Scientist: The target is the sulfur carrier subunit of bacterial molybdopterin synthase: MITVHIKLFALGRELIGTGELDWNCPEGTTVETLLKQLKNEYPRFAELTSFLTAVNMEYVEPNTALKDGDEVAIIPPVSGG

The starting binder is a nanobody, numbered sequentially along its chain: QVQLVESGGGLVQPGGSLRLSCAASGILGDIGIAGWYRQAPGKQRELVARSILGELTKYADSVKGRFTISRDNDKSTVYLQMNSLKPEDTAVYYCNIVGFDRGTGKPVPSWGQGTQVTVSS

Co-folded model of the target and the binder:
Amino acid sequence: MITVHIKLFALGRELIGTGELDWNCPEGTTVETLLKQLKNEYPRFAELTSFLTAVNMEYVEPNTALKDGDEVAIIPPVSGG
Amino acid sequence: QVQLVESGGGLVQPGGSLRLSCAASGILGDIGIAGWYRQAPGKQRELVARSILGELTKYADSVKGRFTISRDNDKSTVYLQMNSLKPEDTAVYYCNIVGFDRGTGKPVPSWGQGTQVTVSS
């Protein structure tokens, strides 16, 4: 089991109810699998129809494997300001 | 498909300042991730600065306190303010933007072609 640190912004923060979330998952879990797990736990997360994902502040493909202690940012489009 | 244009590089004396700009085409809407990288001759490309939504920033240790990343969303432009420049800052600087396509809303990663910064007396 590994623990990853999920960071949530804008609409994602509102839909899940927090800006930060620690997530326990099996070794070898991918970003894609993590997102499916989030949708299962937080059904309203499916309302976020457009976003990108960063691991340790780097844009990643969905099949990227996660490591213990990774920071996973879920970044929806937002008005800049 | 998205073209980024870096500008603002050049020759500057040690202790000087430069402001790099990185302009995206009108295809991109919101900017999610913005970053600057540099590559000196004979070296691998390294991260200089990265920003997520203005809420998270990361700088290379060698530039902390001297460089500042910023953005102008109305112009789809990312900046790197470089102060107190040193000869070791000499490199080609590349911007990287992951933005959202205005038409599809999908994330689009893009790189610039680079702008030369030379710090020499």
């Amino acid at each position: 089991m590994i623990t990853v640190h999920i960071k949530l912004f804008a609409l994602g923060r509102e839909l899940i109810g927090t800006g930060e979330l620690d997530w326990n998952c099996p070794e070898g879990t991918t970003v894609e699998t993590l997102l499916k797990q989030l949708k299962n736990e937080y059904p309203r997360f499916a309302e976020l129809t457009s976003f990108l994902t960063a691991v340790n502040m780097e844009y990643v493909e969905p099949n990227t494997a996660l490591k213990d202690g990774d920071e996973v940012a879920i970044i929806p489009p937002v008005s800049g300001g | 498909q998205v073209q980024l244009v870096e500008s603002g590089g050049g020759l500057v004396q040690p202790g000087g300042s430069l402001r790099l700009s990185c302009a995206a085409s009108g295809i991109l809407g919101d900017i999610g991730i913005a970053g600057w990288y540099r590559q000196a001759p004979g070296k691998q490309r390294e991260l200089v600065a990265r920003s997520i939504l203005g809420e998270l920033t990361k700088y290379a240790d060698s530039v902390k306190g001297r460089f500042t990343i910023s953005r102008d969303n109305d112009k789809s432009t990312v900046y790197l303010q470089m102060n107190s420049l040193k000869p070791e800052d000499t490199a080609v600087y590349y911007c990287n933007i992951v933005g959202f396509d205005r038409g599809t809303g999908k994330p689009v990663p893009s790189w610039g072609q680079g702008t030369q910064v030379t710090v020499s007396s």

What does the site look like?

Colleague: Target strands supply a hydrophobic surface that includes F9, L52 and I75. Nearby are R13 on a helix, a loop carrying M57, E58 and Y59, and the tail from P76 onward. All structures and binding effects here are computed, with none measured.

Scientist: Each design mutates the running best, initially that nanobody. What do K58R in CDR2 and G105L and P107M in CDR3 do?

Colleague: They are predicted to impair binding. R58 adds a salt bridge to target E71 and M107 keeps proline's contacts, but position 105 loses its backbone hydrogen bond to target S50. Binder D30 also loses its bond to target V78. No single mutation can be blamed.

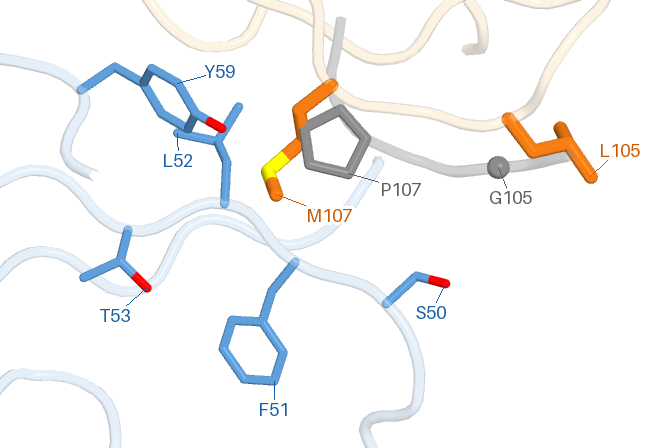
Binder P107M and G105L near target S50, L52 and Y59, with old side chains gray, new ones orange and target residues blue. Dashes in these pictures mark polar contacts in a single prediction; only those that persist from model to model count as bonds in the text.

Scientist: What about E55L in CDR2?

Colleague: Predicted binding is essentially unchanged, and the mutation is not kept. Leucine still meets target F9 but cannot form glutamate's salt bridge with target R13, suggesting that this bridge is dispensable here.

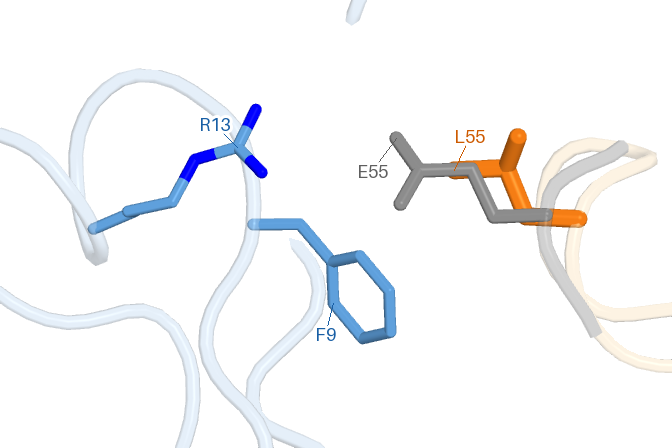
Binder E55L beside target F9 and R13.

Scientist: And G29V and G32A in CDR1, with K58R?

Colleague: This design is predicted to improve binding and becomes the running best. A32 rests against target L52, which glycine only grazed, and R58 reaches target E71, while V29 makes no lasting contact. Binder N73 replaces D30 in hydrogen bonding to target V78. Added packing or charge pairing may help, but neither is isolated.

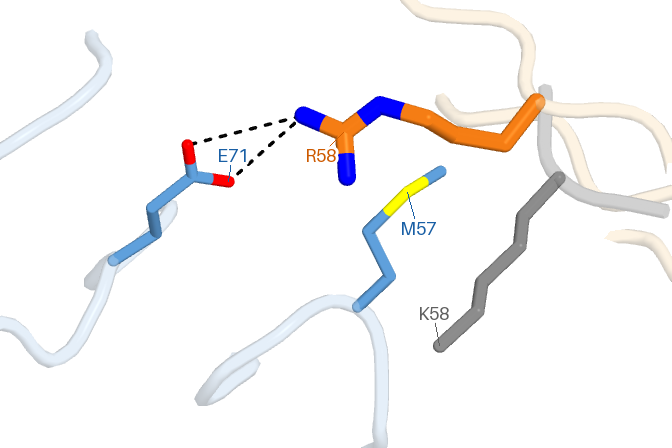
Binder K58R with target M57 and E71.

Scientist: How does V98L in CDR3 fare?

Colleague: It is predicted to impair binding severely. Leucine adds target L52 to valine's contact with Y59, yet binder I33 and P107 both lose Y59, and N73 loses its bond. The longer side chain probably crowds its neighbors.

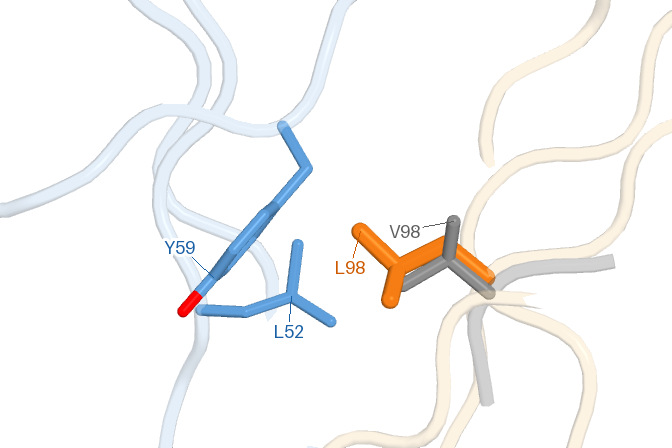
Binder V98L with target L52 and Y59.

Scientist: Suppose CDR2 takes R50L, E55L and R58Q.

Colleague: Those are predicted to impair binding greatly. The salt bridges to target E58, R13 and E71 all disappear, and contact with target M57 thins. Since E55L alone made little difference earlier, the arginines or the cumulative loss of charge pairs seem likelier causes.

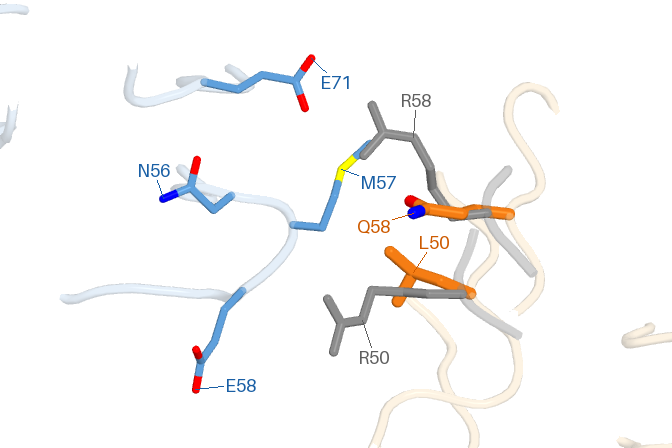
Binder R50L and R58Q near target M57, E58 and E71.

Scientist: What comes of I33V, I52F and F100K, one in each CDR?

Colleague: The combination is predicted to impair binding badly, and no reliable bound arrangement emerges. Previously, I33 touched target Y59 and I75, I52 touched target F9, M57 and I75, and F100 covered target F51, L52, P76 and P77. Reshaping this greasy patch while adding a charge plausibly spoils the fit.

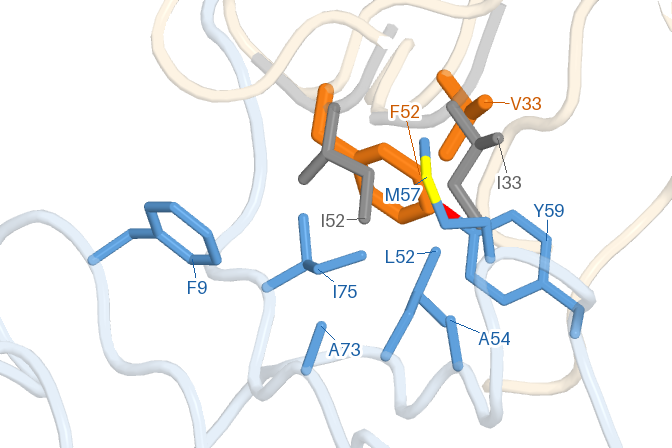
Binder I52F and I33V among target F9, L52, M57, Y59 and I75.

Scientist: And L53V in CDR2?

Colleague: That mutation is predicted to impair binding. Leucine spans target F9, I75 and V78, whereas valine retains only F9. It is still hydrophobic but apparently too short.

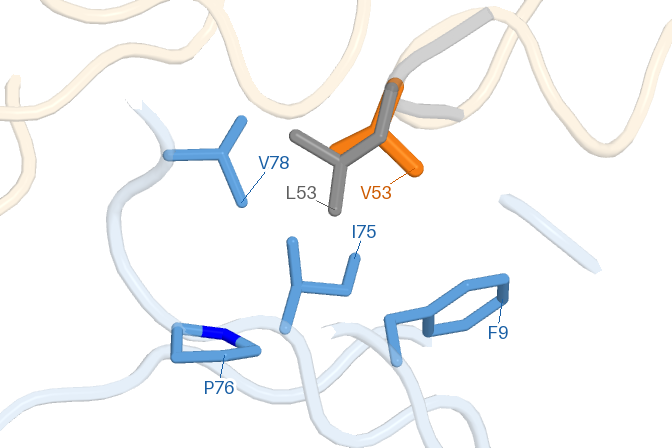
Binder L53V near target F9, I75 and V78.

Scientist: What happens with I52A and F100W?

Colleague: Together they are predicted to impair binding sharply. A52 keeps target M57 but loses F9 and I75, while W100 retains phenylalanine's partners and adds I75. Binder L53 and N73 lose target V78. A gap left by alanine could be responsible, though tryptophan's bulk may also contribute.

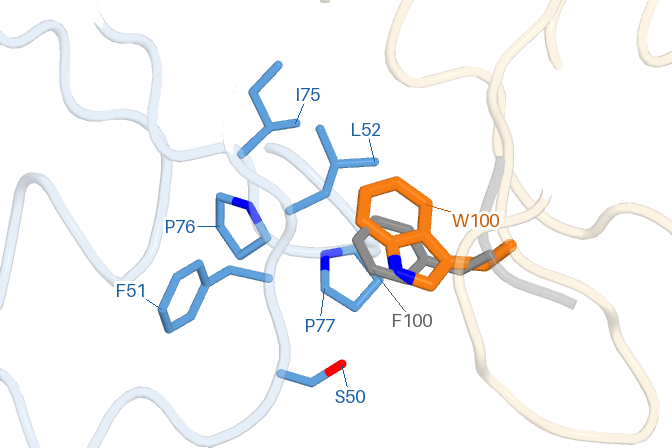
Binder F100W with target F51, L52, I75, P76 and P77.

Scientist: How about L28S and V29R in CDR1?

Colleague: The pair is predicted to improve binding and joins the running best. Neither old residue held the target, and S28 doesn't either, but R29 lies against target P77 and V78. Binder D30 gains hydrogen bonds to the backbone of target V78 and G80. A closer hold on the tail seems to outweigh losing N73's bond and binder R50's salt bridge.

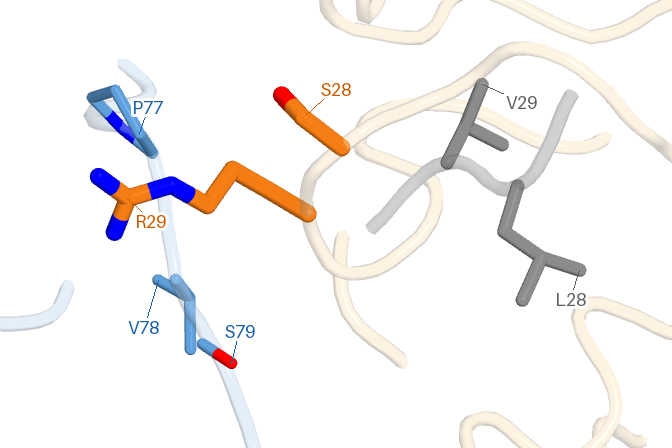
Binder V29R and L28S near target P77, V78 and S79, with the old binder laid onto the new pose.

Scientist: What do D30A in CDR1 and L56P in CDR2 give?

Colleague: They are predicted to impair binding heavily, leaving no trustworthy model of the complex. D30 held the target's tail from V78 to G80, and L56 touched target F9 and M57. Alanine has no side-chain hydrogen bonding, and proline may distort CDR2, so either could matter.

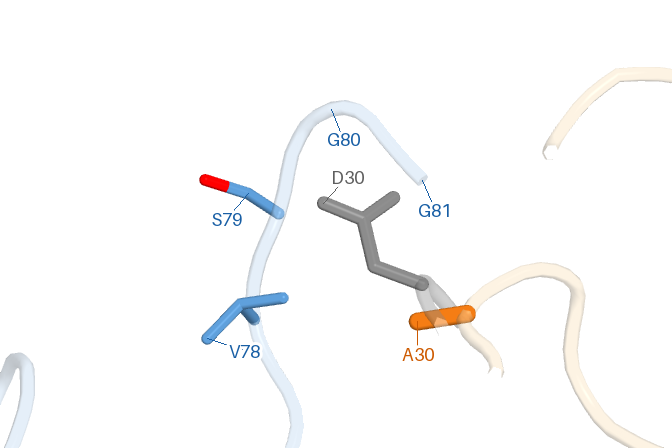
Binder D30A beside target V78, S79 and G80.

Scientist: And S51E in CDR2?

Colleague: This one is predicted to improve binding, so it enters the running best. Glutamate, like serine, only brushes target M57, and binder A32 loses its contact with target L52. The contacts don't explain the gain.

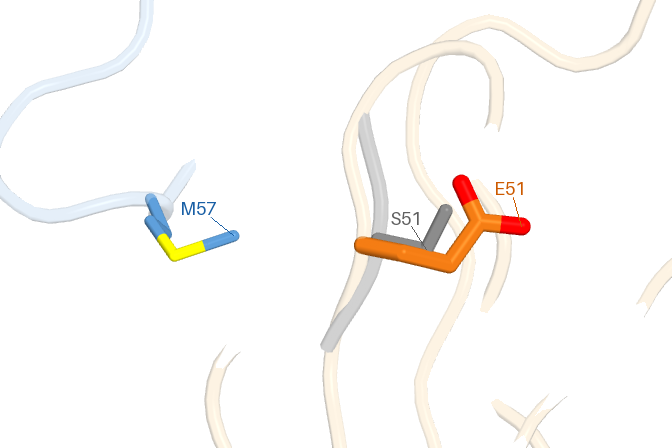
Binder S51E near target M57.

Scientist: What is the effect of L53F with F100H?

Colleague: A large one: they are predicted to impair binding. F53 keeps target F9 and I75 but misses V78. H100 retains only target P77, giving up F51, L52 and P76, and binder D30 loses its backbone bond to V78. Histidine may be too polar for that patch, although its effect isn't isolated.

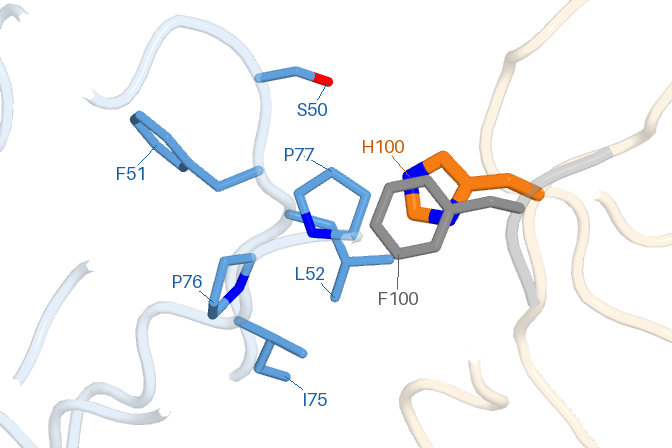
Binder F100H with target F51, L52, P76 and P77.

Scientist: How do D30Y and L56Q compare?

Colleague: They are predicted to impair binding. Y30 still touches target V78 but loses aspartate's hydrogen bonds to the tail, and binder R29 slips off target P77. Q56 keeps target M57 and adds a hydrogen bond to target E71, apparently too little to compensate.

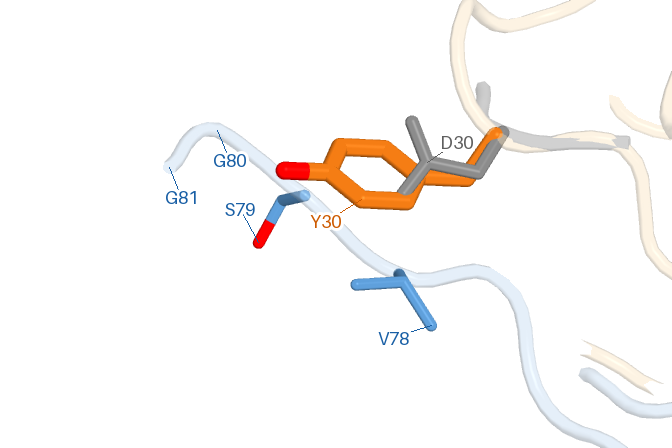
Binder D30Y alongside target V78, S79 and G80.

Scientist: And E55D in CDR2 with P107T in CDR3?

Colleague: These mutations are predicted to impair binding strongly. D55 preserves the contacts with target F9 and R13, but T107 abandons target L52 and Y59, and CDR1's hold on the tail loosens. Losing proline's packing and rigidity is a plausible, unproven cause.

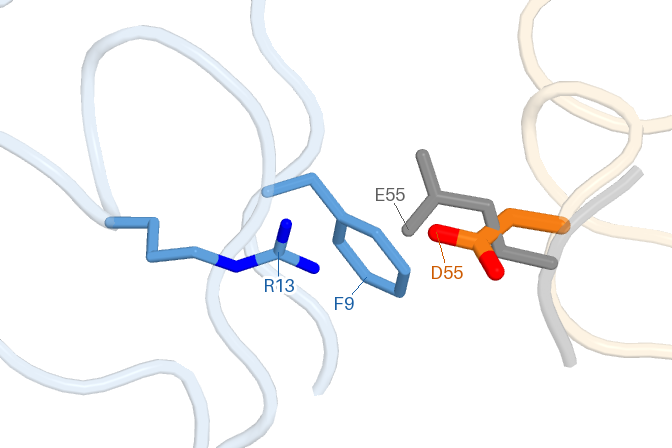
Binder E55D beside target F9 and R13.

Scientist: What about T57Q in CDR2?

Colleague: It leaves predicted binding about level, and the running best stands. Threonine only skims target M57, and glutamine makes no persistent contact. Binder F100 loses target F51, but position 57 itself seems peripheral.

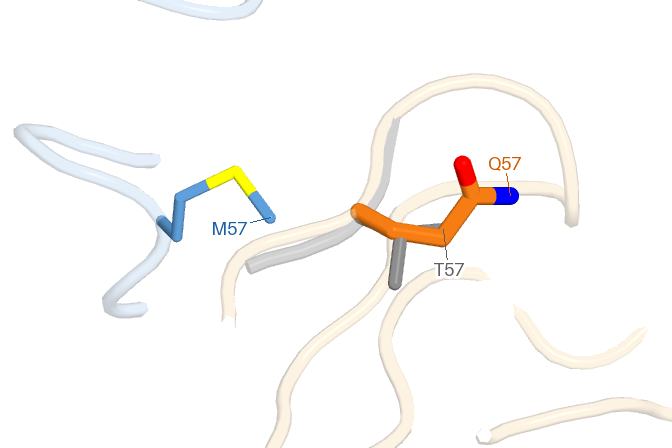
Binder T57Q near target M57.

Scientist: And E51W in CDR2?

Colleague: Tryptophan is predicted to impair binding substantially. Like glutamate, it hardly meets target M57. Binder G105 regains its bond to target S50, but R29 loses target P77 and D30 loses its backbone bond to V78. The bulky ring may shift the binder's loops indirectly.

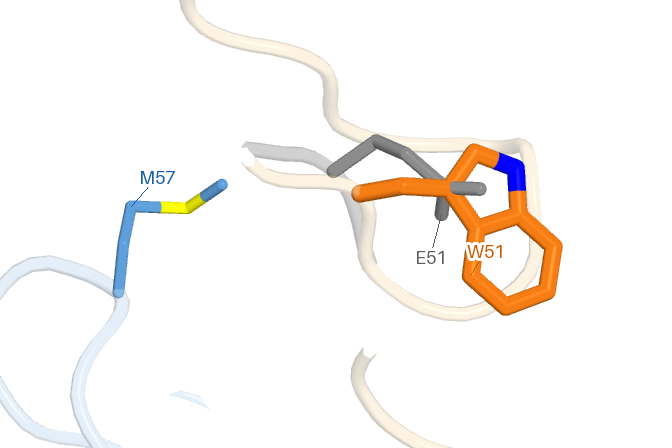
Binder E51W near target M57.

Scientist: Which design is best overall?

Colleague: The one carrying L28S, G29R, G32A, S51E and K58R. It is predicted to improve binding greatly over the start, with a confidently modelled interface: QVQLVESGGGLVQPGGSLRLSCAASGISRDIAIAGWYRQAPGKQRELVAREILGELTRYADSVKGRFTISRDNDKSTVYLQMNSLKPEDTAVYYCNIVGFDRGTGKPVPSWGQGTQVTVSS

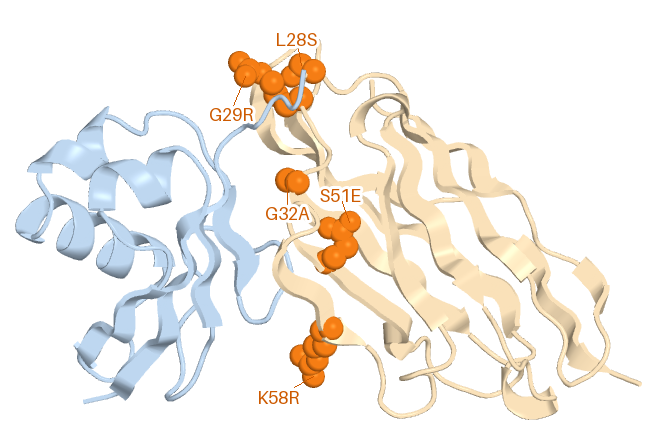
The final complex, with the target pale blue, the binder pale orange and side chains that differ from the start as orange spheres.

Scientist: So what does this target want from a binder?

Colleague: The predictions favor closely fitted hydrophobic side chains. Binder I33, I52, L53 and F100 cover the surface around target F9, L52, I75 and P77, while V98, P107 and P109 meet target Y59. They also favor holding the tail, with binder R29 against P77 and V78 and D30 hydrogen bonding to its backbone.

Around target M57, they favor binder R50, paired again with target E58 in the final model, along with L56 and R58. Glutamate is preferred at binder position 51 for unclear reasons, while positions 55 and 57 show some tolerance.

The predictions argue against leucine at binder position 98, valine at 53 and tryptophan at 51. Less certainly, because those mutations come in groups, they discourage replacing I52, F100, D30 or P107, or removing several salt bridges together.